The target is human Mucin-6 (MUC6).

Target sequence: GHCSLEGGSFVTTFDARPYRFHGTCTYILLQSPQLPEDGALMAVYDKSGVSHSETSLVAVVYLSRQDKIVISQDEVVTNNGEAKWLPYKTRNITVFRQTSTHLQMATSFGLELVVQLRPIFQAYVTVGPQFRGQTRGLCGNFNGDTTDDFTTSMGIAEGTASLFVDSWRAGNCPAALERETDPCS

Starting minibinder sequence: DTLREEAYRLYDEARKLMEEAIRAFEAGNFEEAFRLAMEAGRLITEAIRLAAEAIKEGDTDPWTILLLRYAEWLAEIVEEFIERVAEEL

Predicted structure:
């Protein structure tokens, strides 16, 4: 399964459903019981221009009970707040420079992340077949059906990306709909 | 963070009870599977309440939000499993 985070906040789910959103928060991309220690992959978005509606990916985070690995647009990799030289290994995770412009996080549990650093900060998530039907978050539920990929954190399938994305916030930040409807307030 | 720690403890215990319930179901022990799943449901309901309360009281740690999302998902799984077991009783 493949999920991508590209350009001006464009996302393509594991079931190949594309959408775009505008928000300045941390969001859960992927949670799954297949990830050890209650792990999740998260994406951080921030303003990329003068208007509130222009947002882009600035970091990708792998968070579990043991690790908080941050790969940011400044090309620094940290774990639990400490900067790490690449290649960086834990028991189950290896982060290394794939090319001059790409970093890769490979894991023993079927998750692979490739982060393009330049010219634009983008991320590509790959999961093994054991994840099929077992994911939630911005990357969708990986069940082969695009009609329910916008399933919220409460288990409700929505017809619009805005409500779906809003439900997956992982921080104390305003709802995306709220910001988009009144950029001056 | 005491609320967060207790929420995790209840979530973790509920998860373990569900593993036992599934094993009981697979062995044909449907009354035991049902009992274990009902207990898991009670624990996860409380875990959800405590995690939500921690967030309401200002816990902004992304891990606390992630815990709540996992607890909510487990609650859905427990509910579906209870319905499935009830069909066998």
């Amino acid at each position: 399964g493949h999920c991508s985070l590209e350009g001006g906040s464009f996302v393509t789910t594991f079931d190949a459903r594309p959408y775009r959103f505008h928000g300045t928060c941390t969001y859960i991309l992927l949670q799954s019981p297949q990830l050890p220690e209650d792990g999740a992959l998260m994406a951080v978005y921030d303003k990329s221009g003068v208007s509130h509606s222009e947002t882009s990916l600035v970091a990708v985070v792998y968070l579990s009970r043991q690790d908080k690995i941050v790969i940011s647009q400044d090309e620094v990799v940290t774990n639990n707040g400490e900067a790490k030289w690449l290649p960086y290994k834990t028991r189950n995770i290896t982060v290394f420079r794939q090319t001059s412009t790409h970093l890769q996080m490979a894991t023993s549990f079927g998750l692979e992340l490739v982060v393009q650093l330049r010219p634009i900060f983008q991320a590509y998530v790959t999961v093994g077949p054991q994840f099929r039907g077992q994911t939630r978050g911005l990357c969708g539920n990986f069940n082969g059906d695009t009609t329910d990929d916008f399933t919220t954190s409460m288990g409700i399938a929505e017809g619009t990306a805005s409500l779906f994305v809003d439900s997956w916030r992982a921080g104390n930040c305003p709802a995306a709909l709220e910001r988009e409807t009144d950029p001056c307030s | 963070d005491t609320l967060r720690e207790e929420a995790y403890r209840l979530y973790d215990e509920a998860r373990k009870l569900m593993e036992e319930a599934i094993r009981a179901f697979e062995a044909g022990n449907f009354e035991e599977a049902f009992r274990l799943a009902m207990e898991a449901g009670r624990l996860i309901t409380e875990a959800i309440r405590l995690a939500a309360e921690a967030i309401k009281e200002g816990d902004t740690d992304p891990w606390t939000i992630l815990l709540l999302r996992y607890a909510e998902w487990l609650a859905e799984i427990v509910e579906e499993f209870i319905e499935r077991v009830a069909e066998e009783l």

The structures and binding effects described here may be plausible, but all are computed predictions rather than measurements.

The first candidate combines R4E, E5D and Y8S on the binder's first helix, and is slightly less likely to bind, by the model. Positions 4 and 5 make no lasting target contact before or after. Y8 rests against the target's R65, which the small serine only brushes. Binder D12 gains a salt bridge to R65, but like charges also meet: binder D12 with target D38, and binder R15 with R65. The starting sequence remains the working design.

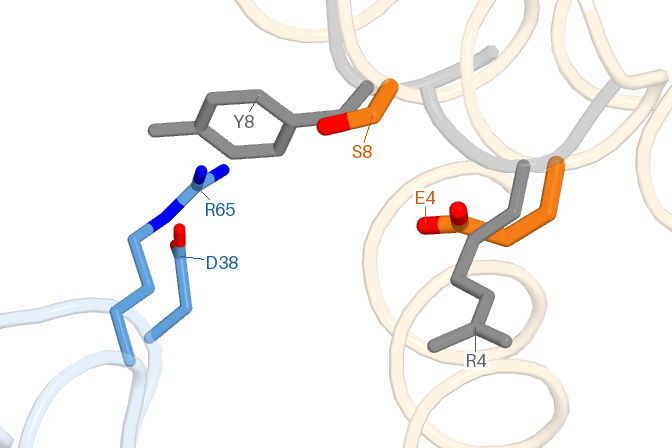
Y8S and R4E with target D38 and R65, showing old side chains in gray, new ones in orange and target residues in blue. These views use one predicted model apiece and draw its polar contacts as dashes; only those that persist from model to model count as bonds in the text.

Pairing Y8E with E72L is predicted to weaken binding greatly. The edits remove the tyrosine beside target R65 and a third-helix glutamate that grazes target S153 and M154. This candidate cannot be placed reliably on the target, so there are no new contacts to explain the loss.

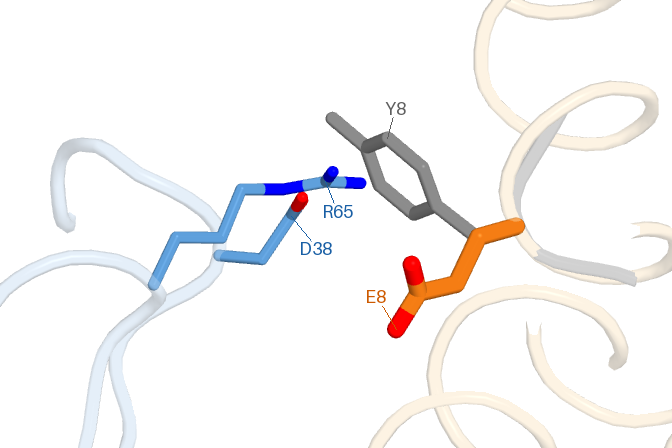
Y8E, shown with target D38 and R65.

With Y8E and D12Q together, the binder is less likely to bind, by the model. Position 12, previously without a stable contact, now hydrogen-bonds to target D38, while E8 hardly reaches target R65. The new bond may be too little to repay the lost tyrosine packing.

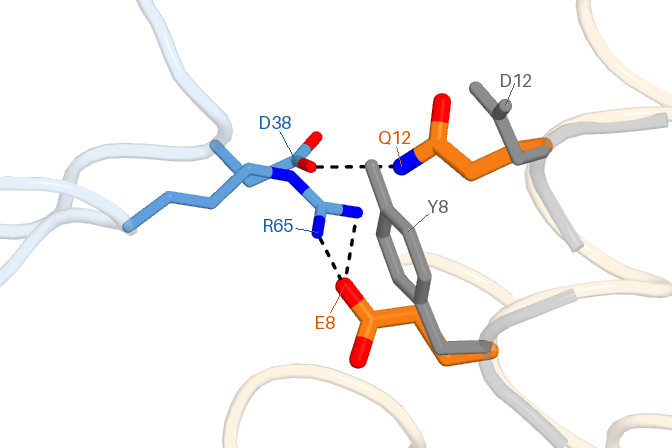
Y8E and D12Q beside target D38 and R65.

Y8L alone is predicted to strengthen binding. Leucine only skims target R65, so close packing there appears dispensable. Binder D12 forms a salt bridge to R65, along with the same like-charge pairings seen in the serine candidate. Since that candidate slipped slightly, the bridge cannot be the whole explanation; leucine's nonpolar bulk and preference for helices may help. Y8L enters the working design.

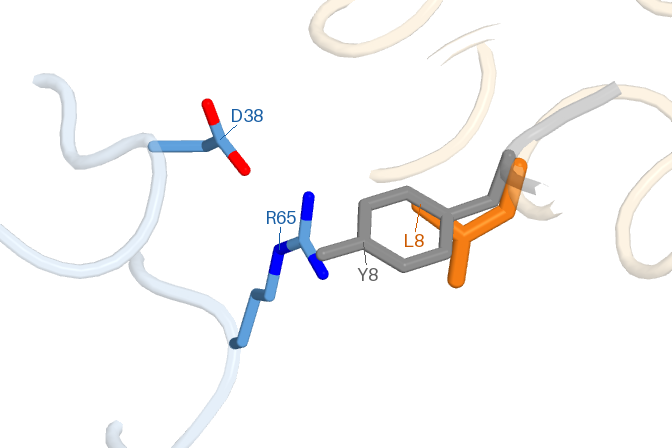
Y8L beside target D38 and R65.

The next candidate carries L8E and D12S, which the model expects to weaken binding. E8 lies against target R65 and forms a salt bridge with it. Position 12 trades its own bridge for a hydrogen bond to R65 and sheds the like-charge pairing with target D38. These contacts look reasonable and do not account for the decline.

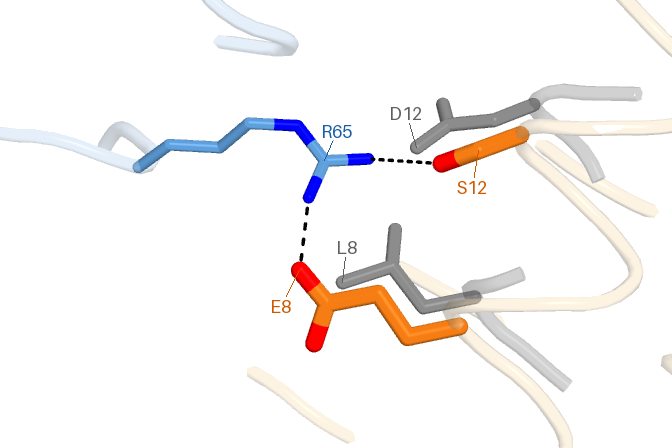
D12S and L8E around target R65.

Combining L8E, T45E and I65W makes the binder slightly less likely to bind, by the model. E8 again bridges to target R65, and position 45, on the second helix, stays out of steady contact. On the third helix, tryptophan keeps isoleucine's contacts with target A170 and G171 and extends to R169. Binder L66, R69 and E72 also gain contacts with target L63, the S167 backbone and M154, respectively. The broader fit may offset a cost of L8E, but the edits are not separated.

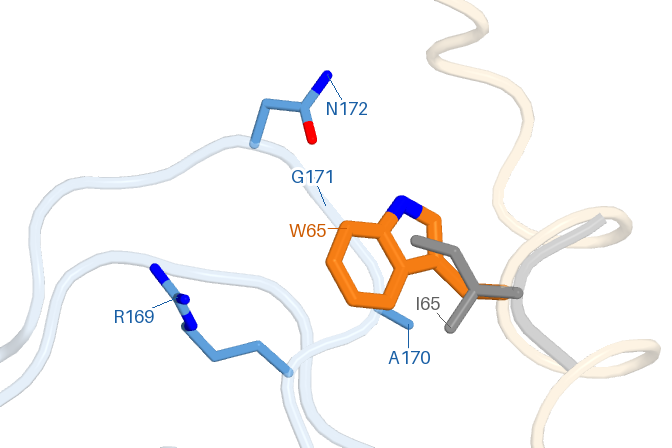
I65W with target R169, A170, G171 and N172.

For L8E with T64A, the prediction is a large weakening of binding. E8 contacts target R65 and pairs with its charge, while neither residue at position 64 steadily touches the target. Nearby, binder P62 loses its contact with target M42, and binder L66 gains one with target L63. T64A may alter how the beginning of the third helix sits, though it is never tested alone.

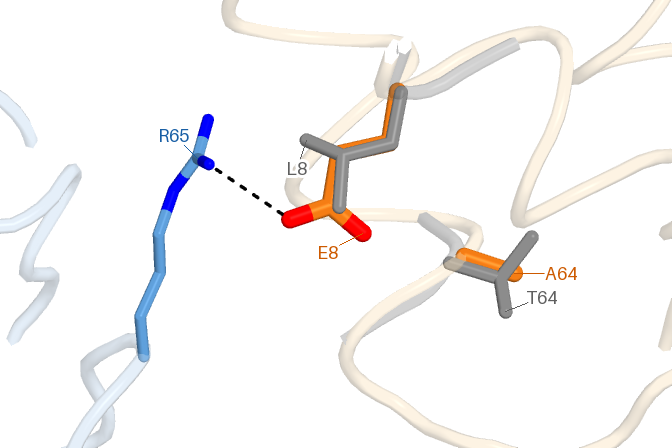
L8E and T64A, shown with target R65.

A candidate with R4E and I65F is more likely to bind, by the model. Position 4 still has no regular partner on the target. Phenylalanine covers target A170 and G171 as isoleucine did, and binder L66 now reaches target L63. Alanine and glycine leave the backbone accessible, which may suit a flat ring. That makes I65F the more obvious contributor, although a longer-range effect of the charge reversal is possible. The working design takes both edits.

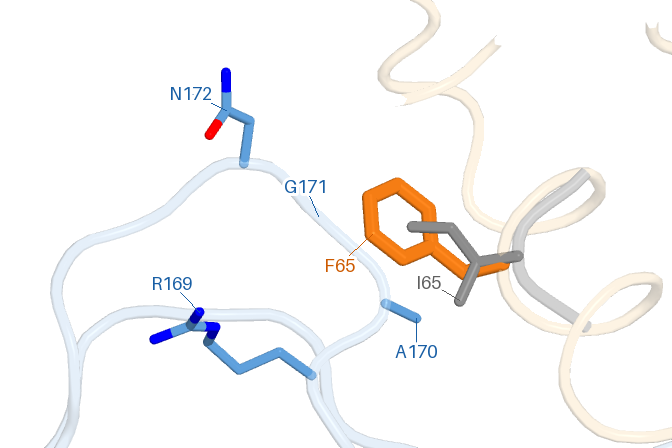
I65F with target R169, A170, G171 and N172.

E4W, L8E and F65I together are predicted to weaken binding sharply. W4 finds no lasting contact, E8 forms its salt bridge to target R65, and I65 still meets target A170 and G171. Binder T60 and W63 even add contacts with target N172 and S64, respectively. The contacts do not explain the loss, but giving up both L8 and F65 is a plausible cause.

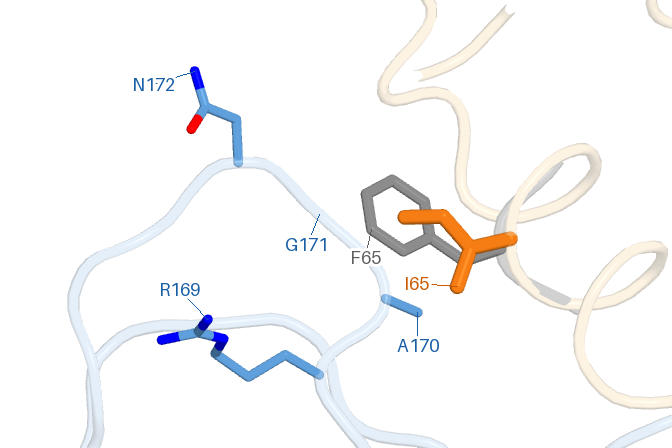
F65I beside the target stretch from R169 to N172.

The combination E4R, L8Q and F65I is far less likely to bind, by the model. R4 makes no steady contact, glutamine grazes target R65 as leucine did, and position 65 keeps its partners. Binder W63 exchanges contact with target D38 for S64. Glutamine is neutral, so a large loss can occur here without an acid at position 8.

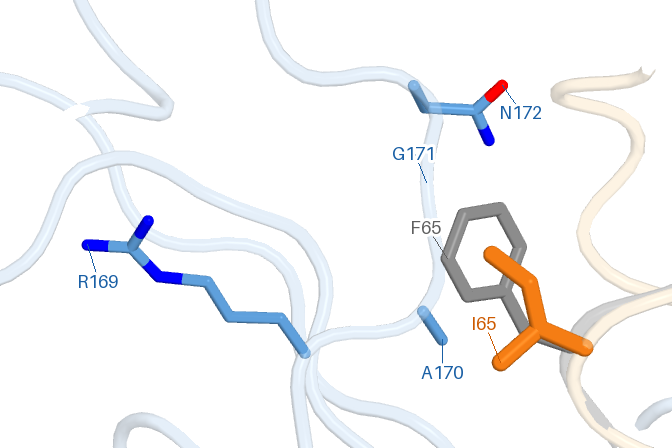
F65I with target R169, A170, G171 and N172.

With E4R, L8D and F65I, predicted binding again weakens greatly. R4 remains unengaged, and D8 forms a salt bridge to target R65, whose like-charge pairing with binder R15 disappears. I65 holds target A170 but no longer G171. Apparently, tidier charge pairing does not make up for the residues replaced.

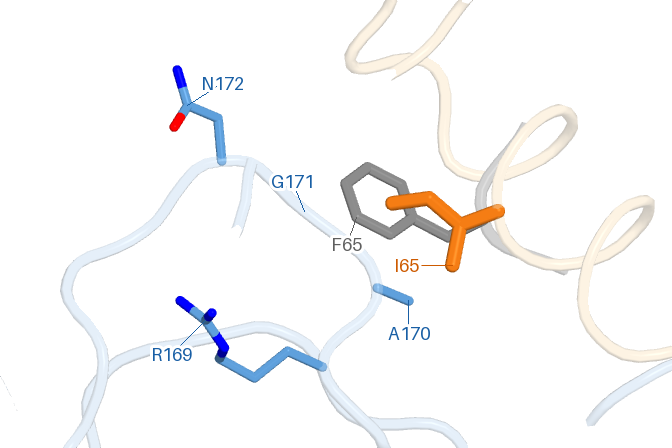
F65I near target residues R169 through N172.

The single edit R69H is predicted to weaken binding. Both side chains lie against target I28, S153 and W168, and histidine adds a hydrogen bond to the backbone of target R169. Binder L66 shifts from target L63 to I28, while binder T60 and E72 pick up target N172 and M154. Arginine's length and positive charge may fit this site better than the shorter, mostly neutral ring, so R69 stays.

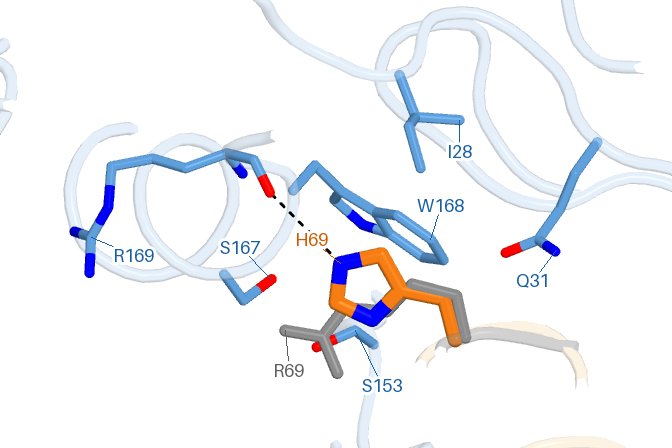
R69H among target I28, Q31, S153, S167, W168 and R169.

Introducing I22E and T60D makes the binder slightly more likely to bind, by the model. Position 22, on the first helix, has no stable target contact in either form. In the loop before the third helix, T60 only brushes target A170, G171 and N172, whereas D60 settles against N172. Neighboring binder D59 also gains a backbone hydrogen bond to N172. A better-seated loop could explain the small gain, though I22E may contribute. Both edits join the working design.

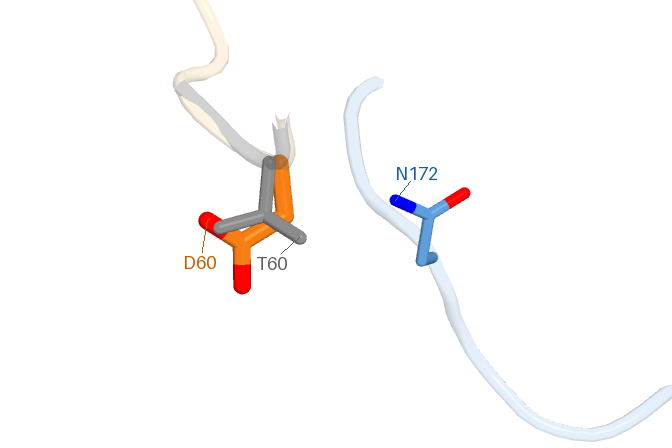
T60D beside target N172.

A candidate bearing R15D, Y70S and W73R is predicted to weaken binding severely. D15 loses the salt bridge that R15 makes with target D38, and binder Y11 loses its hydrogen bond to the same residue. Y70 lies across target Q31, S32 and D38 and hydrogen-bonds to the backbone of S32 and G39; serine offers only a hydrogen bond to Q31. W73 spans target Q31 to P33 and Q134 to R136, whereas arginine retains only P33 and R136 and brings a positive charge close to the latter. Lost aromatic packing, lost polar bonds and repulsion could all contribute, and none of these edits is kept.

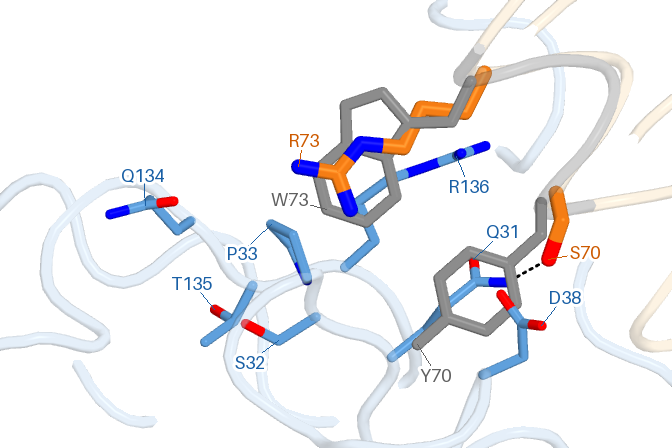
W73R and Y70S with target Q31, S32, P33, D38, Q134, T135 and R136.

The best design overall carries R4E, Y8L, I22E, T60D and I65F. By the model, it is far more likely to bind than the starting design, and its interface is predicted with confidence.

Final sequence: DTLEEEALRLYDEARKLMEEAERAFEAGNFEEAFRLAMEAGRLITEAIRLAAEAIKEGDDDPWTFLLLRYAEWLAEIVEEFIERVAEEL

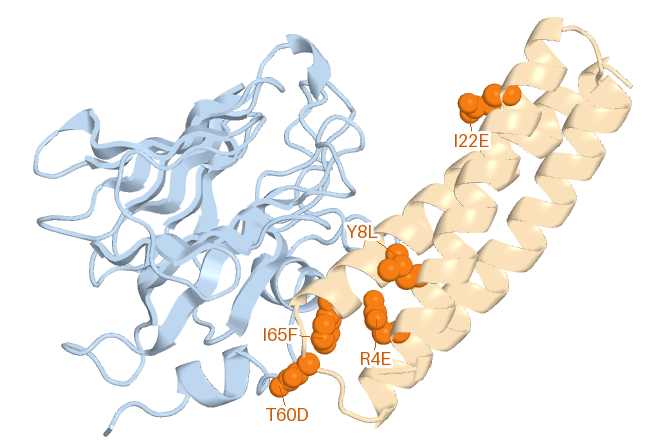
The whole final complex, with the target in pale blue, the binder in pale orange and side chains that differ from the start as orange spheres.

For this target, the predictions favor an interface carried mainly by the binder's third helix. Aromatic residues suit three sites: F65 over target A170 and G171, Y70 against target Q31, S32 and D38, and W73 across the target stretches around P33 and R136. Position 69 favors arginine over histidine beside target I28, S153 and W168. Binder P62, W63 and L66 supply nonpolar contact around target M42 and L63, and binder E76 pairs with target R136, although these positions are never varied.

At the edges, the predictions favor leucine at position 8 and, more tentatively, aspartate at position 60 beside target N172. In the favored arrangement, binder Y11 and R15 engage target D38 while binder D12 pairs with target R65. The predictions argue against replacing the aromatics at 70 and 73 with small or charged residues, and against polar or acidic residues at position 8, even when they form a salt bridge, though both cautions rest on candidates with several edits.